# Reading a nanobody interface, substitution by substitution

The target is a CGCGG family rSAM-modified RiPP protein, or possibly one domain of it.

Target sequence: MSDTDTHDQTAEPITDEIHDNSWSANLEKPQYADDAELAVRDALVAIDHTTAGNHVNLVTHGDLGHPEEFLYDAIEREYGLDPEYVEQCGCGGHVTRVQVA

Starting nanobody: QVQLQESGGGLVQPGGSLRLSCAASGSTSSISTMGWYRQVPGKERELVATILNAGYTTFADSARGRFTISRGNAKNTVYLQMNNLKPEDTAVYYCWSRRRFNPELTTWGQGTQVTVSS

The site combines helical target residues, including Arg41, Leu44, Asp48, Glu78 and Tyr79, with loop residues such as Ile18 and Ala52. Numbering is sequential along each chain, rather than following an antibody scheme. All structures and binding effects here are computed, not measured.

Each candidate is built on and compared with the template, the best design so far. Substitutions are always in the binder.

## p.Arg100Phe/p.Phe101Trp/p.Pro103Lys

What do two new aromatics and a lysine do in CDR3? The candidate underperforms in silico and cannot be placed reliably. In the template, Arg100 and Phe101 lie against the target's Tyr79, and Pro103 against its Ile18 and His49 to Thr51. Any of these fits might be disturbed.

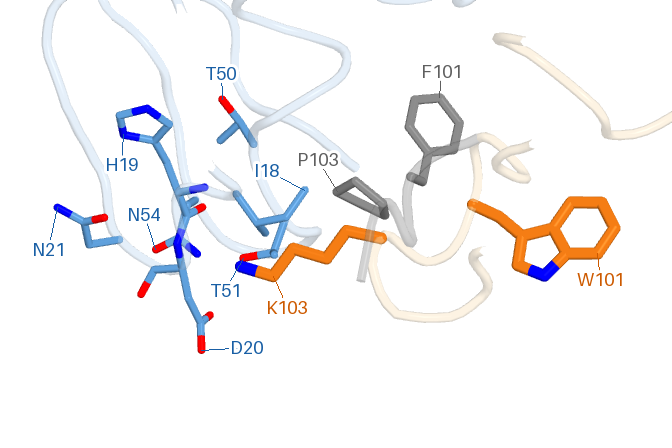
Binder p.Phe101Trp/p.Pro103Lys overlaid on the template's pose near target Ile18, Thr50 and Thr51, with old side chains gray, new ones orange and target residues blue. Here and below, any dashes link polar atoms that lie close in one sampled model; a bond that most other predictions lack is treated as absent in the text.

## p.Leu52Val/p.Asn53Lys/p.Thr58Met

How does CDR2 take these three changes? They are expected to hurt, and the binding position becomes uncertain. Originally Leu52 meets target Leu44, Asn53 grazes target Glu78, and Thr58 rests on target Pro13 and Arg41. No single substitution can be blamed.

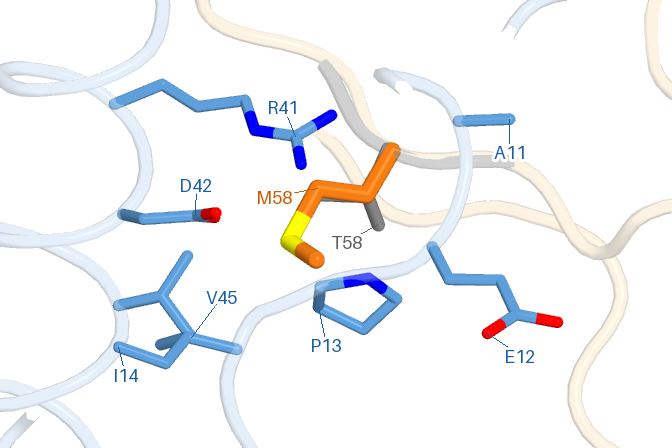
Binder p.Thr58Met overlaid on the template's pose near target Pro13 and Arg41.

## p.Leu52Ile

Can an isomer stand in for this CDR2 leucine? The swap is predicted to be harmful, with no dependable pose. Isoleucine is similarly hydrophobic but branches nearer the backbone, so shape probably matters beside the target's Leu44.

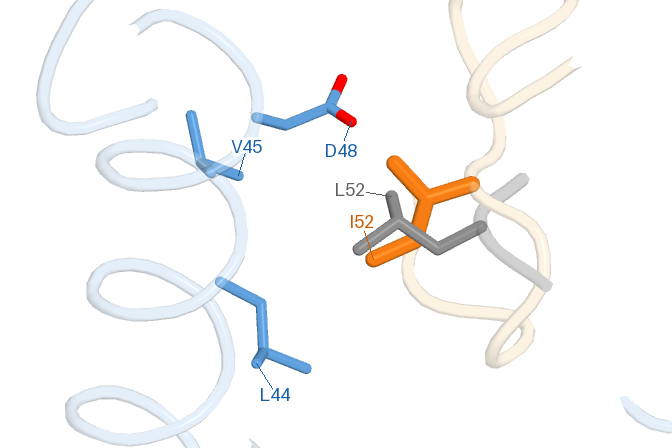
Binder p.Leu52Ile with target Leu44, Val45 and Asp48.

## p.Ser32Tyr/p.Thr33Ile

What if CDR1 gets bulkier? This candidate underperforms in silico, its placement unresolved. Both original hydroxyls hydrogen-bond to target Asp48. Isoleucine cannot do so, and tyrosine holds its hydroxyl much farther out, which may leave the carboxylate poorly partnered.

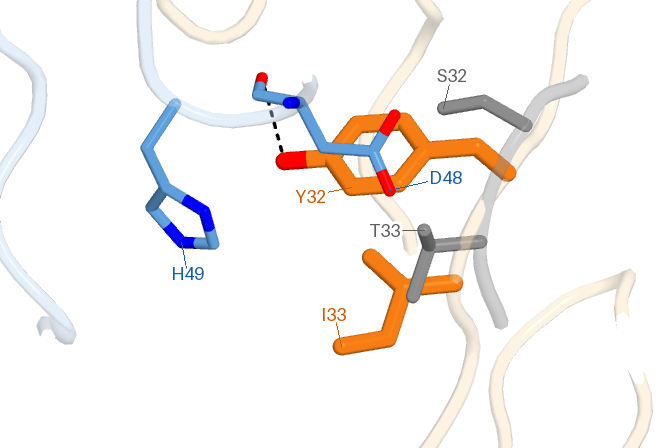
Binder p.Ser32Tyr/p.Thr33Ile beside target Asp48 and His49.

## p.Arg98Asn/p.Thr106His

What comes of an amide and a histidine in CDR3? The pair is predicted to be very helpful and enters the template. Arg98 forms a salt bridge with target Asp48 and a hydrogen bond with His49; Asn98 instead hydrogen-bonds to Asp48's side chain and backbone. His106 skims target Ile18, where threonine has no steady contact.

Elsewhere, binder Asn53 gains a hydrogen bond to target Glu78 as Ala54 loses one, and binder Phe59 pairs backbones with target Glu12. The shorter amide may let the nanobody seat better, though neither substitution is tested alone.

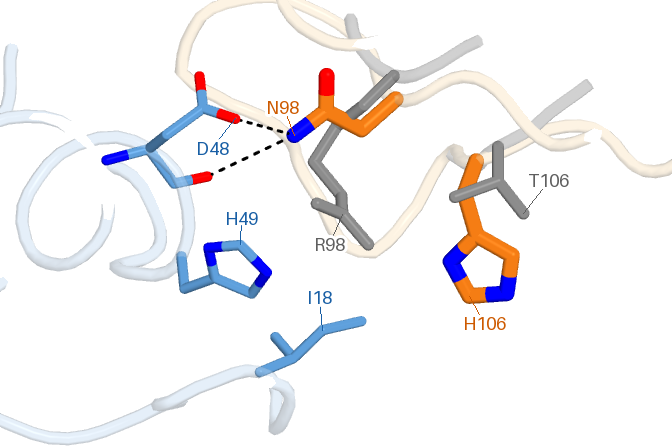
Binder p.Arg98Asn/p.Thr106His with target Ile18, Asp48 and His49.

## p.Asn102His

Does a ring at this CDR3 position matter? It is expected to help, and His102 is carried forward. Both residues only brush target Ala52, and binder Arg100 stops leaning on target Tyr79. These contacts do not explain the gain.

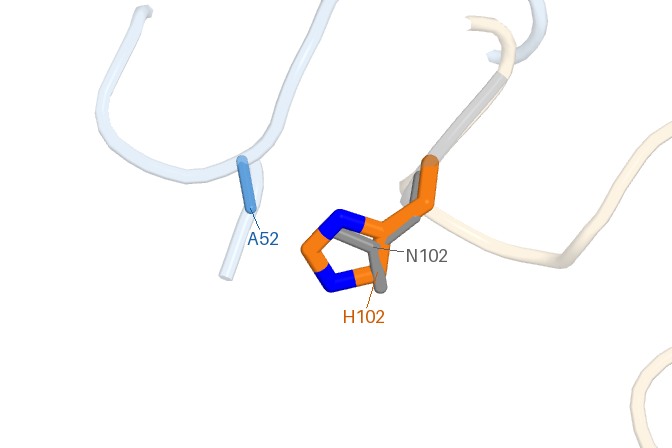
Binder p.Asn102His beside target Ala52.

## p.Thr33Arg/p.His102Arg

What about an arginine in both CDR1 and CDR3? Together they are predicted to be harmful. Arg33 replaces threonine's hydrogen bond to target Asp48 with a salt bridge and also bonds to His49, while Arg102 stays marginal. The pose shifts, parting binder Leu47 from target Pro13 and binder Leu52 from target Val45.

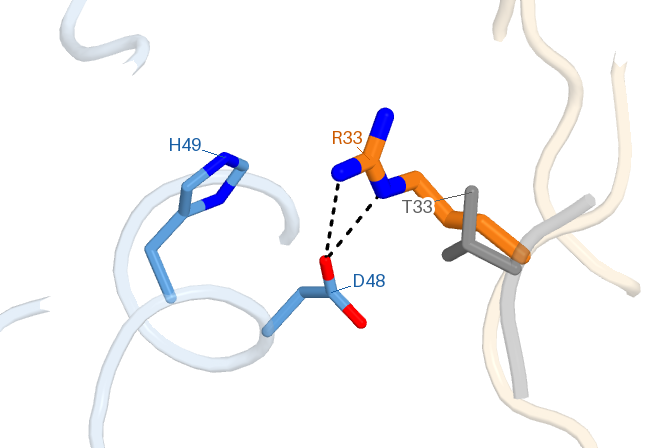
Binder p.Thr33Arg with target Asp48 and His49.

## p.Thr33Arg

How does the CDR1 arginine fare alone? It too underperforms in silico. The salt bridge, the shift and both packing losses recur, so Arg33 suffices to cause them. Charge pairing seems not to repay the displacement in this template.

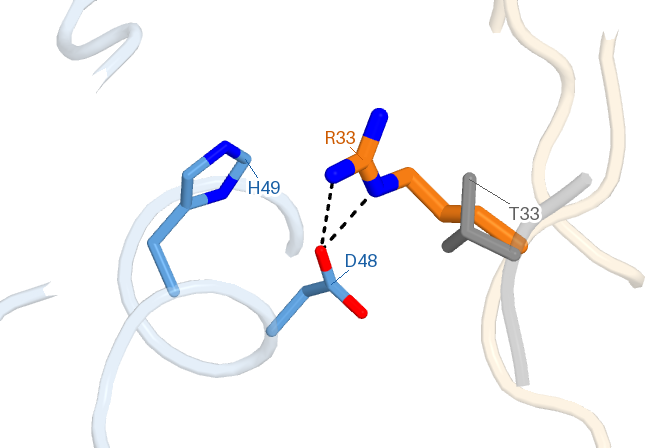
Binder p.Thr33Arg next to target Asp48 and His49.

## p.Tyr56Gln

Can glutamine do this CDR2 tyrosine's job? It is expected to hurt badly. Tyr56 hydrogen-bonds to target Glu37 and lies across Val40, Arg41 and Leu44; Gln56 keeps only Arg41. A broad ring with a polar tip apparently suits this mixed surface.

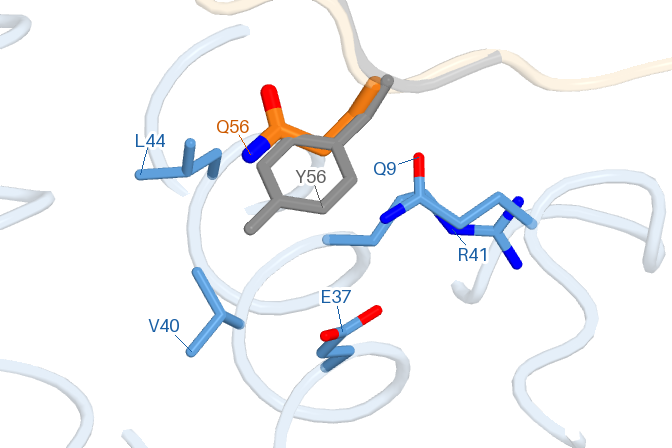
Binder p.Tyr56Gln with target Glu37, Val40, Arg41 and Leu44.

## p.Leu52Val/p.Ala54Tyr/p.Glu104Trp

What follows from trimming one residue and enlarging two? The candidate underperforms severely in silico, and no trustworthy pose emerges. In CDR2, valine may fall short of target Leu44 and Val45, or tyrosine may crowd target Glu78. CDR3's Glu104 starts out only grazing target Ile18 and Thr51, so tryptophan's role is unclear.

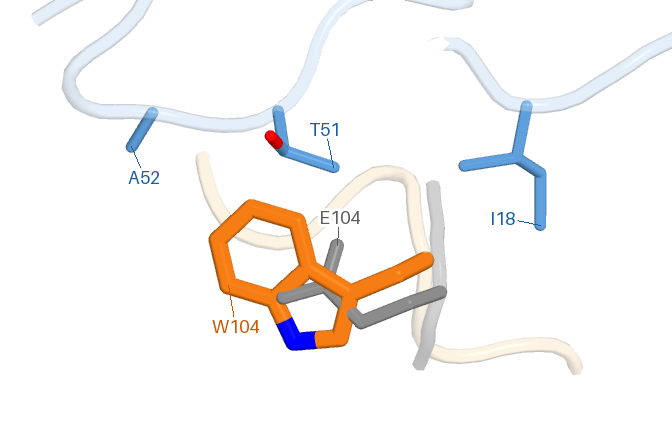
Binder p.Glu104Trp overlaid on the template's pose near target Ile18, Thr51 and Ala52.

## p.Ala54Ile/p.Tyr56Lys/p.Thr58Met

Does CDR2 welcome these aliphatic and charged side chains? They are predicted to be very harmful, leaving the pose in doubt. Lysine could pair with target Glu37, but it lacks the ring and brings positive charge near target Arg41. Its two bulkier companions may also contribute.

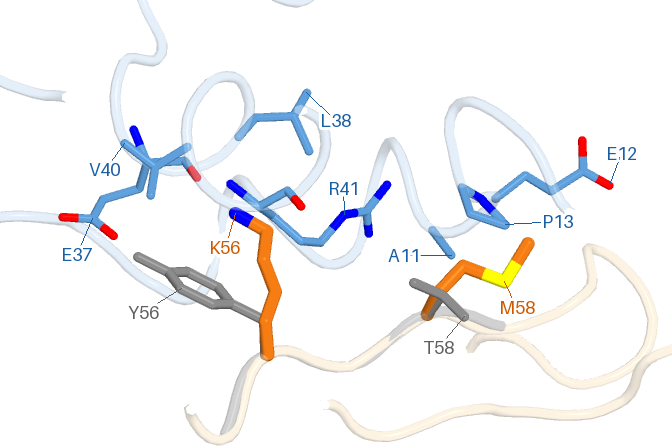
Binder p.Tyr56Lys/p.Thr58Met overlaid on the template's pose near target Pro13, Glu37 and Arg41.

## p.Phe101Leu/p.Pro103Tyr

What if CDR3's aromatic ring moves two places along? This is expected to hurt greatly, and the complex is not modelled with confidence. Leucine may cover target Tyr79, Leu81, Val100 and Ala101 less well than Phe101 does, while losing proline may loosen the loop.

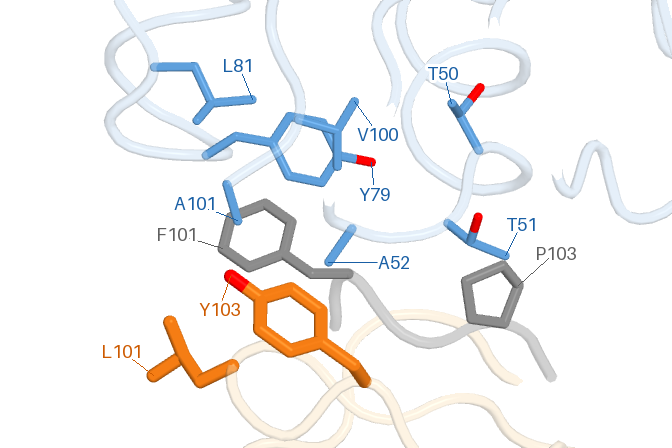
Binder p.Phe101Leu/p.Pro103Tyr overlaid on the template's pose near target Thr51, Tyr79 and Leu81.

## p.Leu52Phe/p.Thr58Gly/p.Phe101Trp

How do two larger side chains combine with a glycine? The candidate falls far behind in silico. Trp101 keeps phenylalanine's contacts, but Phe52 retains target Val45 without Leu44, and Gly58 leaves target Pro13 and hardly reaches Arg41. Binder Tyr56 and Phe59 lose hydrogen bonds too, suggesting that the trouble centres on CDR2.

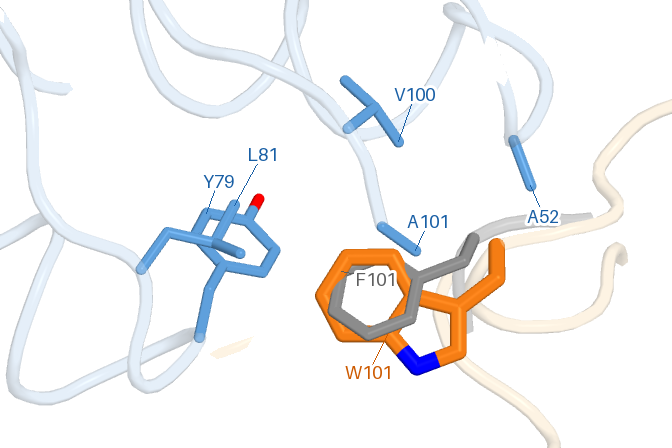
Binder p.Phe101Trp with target Ala52, Tyr79, Leu81, Val100 and Ala101.

## p.Ala54Gln/p.Tyr56Asp

Would a more polar CDR2 serve? The change is predicted to be strongly harmful, with no reliable placement. Aspartate removes Tyr56's ring and may repel target Glu37, while glutamine adds bulk beside target Glu78.

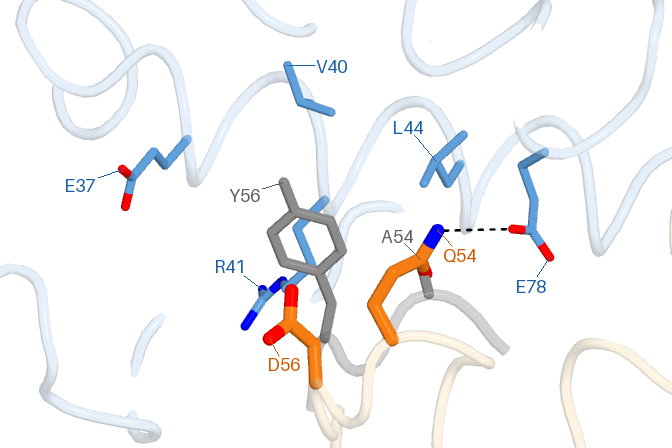
Binder p.Ala54Gln/p.Tyr56Asp near target Glu37, Arg41 and Glu78.

## p.Thr33Arg/p.Leu52Phe/p.Arg100Lys

What happens with a substitution in every CDR? This candidate outperforms the template in silico and replaces it. Arg33 forms its salt bridge with target Asp48. Phe52 keeps leucine's contacts with target Leu44 and Val45 and extends to Asp48 and Glu78. Lys100 rests against target Tyr79, giving up arginine's hydrogen bond to the Glu78 backbone.

Arg33 and Phe52 each appear in earlier losing candidates, so context matters. Perhaps the larger ring preserves packing that Arg33 otherwise costs, though Lys100 may share the credit.

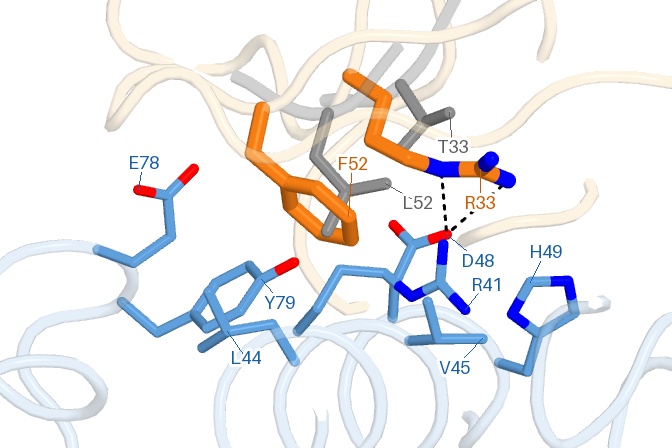
Binder p.Thr33Arg/p.Leu52Phe with target Leu44, Val45, Asp48 and Glu78.

## p.Ser32Gln/p.Asn53Arg/p.Pro103His

Is there room for larger polar residues across the CDRs? They are expected to hurt considerably, and the pose becomes uncertain. The template's Ser32 hydrogen-bonds to target Asp48 and Tyr79, Asn53 makes a backbone hydrogen bond with target Glu78, and Pro103 nestles against target His49. Added bulk could upset any of these.

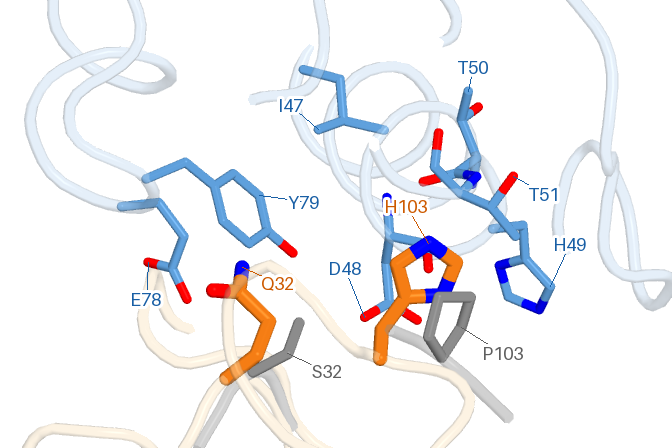
Binder p.Ser32Gln/p.Pro103His overlaid on the template's pose near target Asp48, His49 and Tyr79.

## What this target wants

The best design carries p.Thr33Arg/p.Leu52Phe/p.Arg98Asn/p.Arg100Lys/p.Asn102His/p.Thr106His. It far outperforms the starting nanobody in silico, with a confidently modelled interface.

Final nanobody: QVQLQESGGGLVQPGGSLRLSCAASGSTSSISRMGWYRQVPGKERELVATIFNAGYTTFADSARGRFTISRGNAKNTVYLQMNNLKPEDTAVYYCWSNRKFHPELHTWGQGTQVTVSS

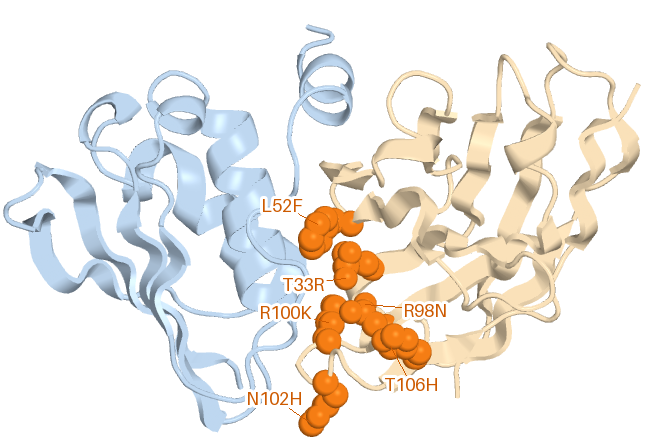
The final complex, with the target pale blue, the binder pale orange and side chains that differ from the start as orange spheres.

The predictions favor polar partners for target Asp48: binder Ser32, Asn98 and Arg33, the last only alongside Phe52 and Lys100. They favor aromatic cover for the hydrophobic patches, with Phe52 over target Leu44 and Val45, Tyr56 between target Glu37 and Leu44, and Phe101 against target Tyr79 and Leu81. Binder His102 is preferred to asparagine for reasons that remain unclear.

Compact binder residues Ala54, Thr58 and Pro103 look worth keeping, although they are only ever changed in combinations. The predictions argue against removing the ring at binder position 56, placing a β-branched residue at 52, or adding a salt bridge at the expense of neighbouring packing.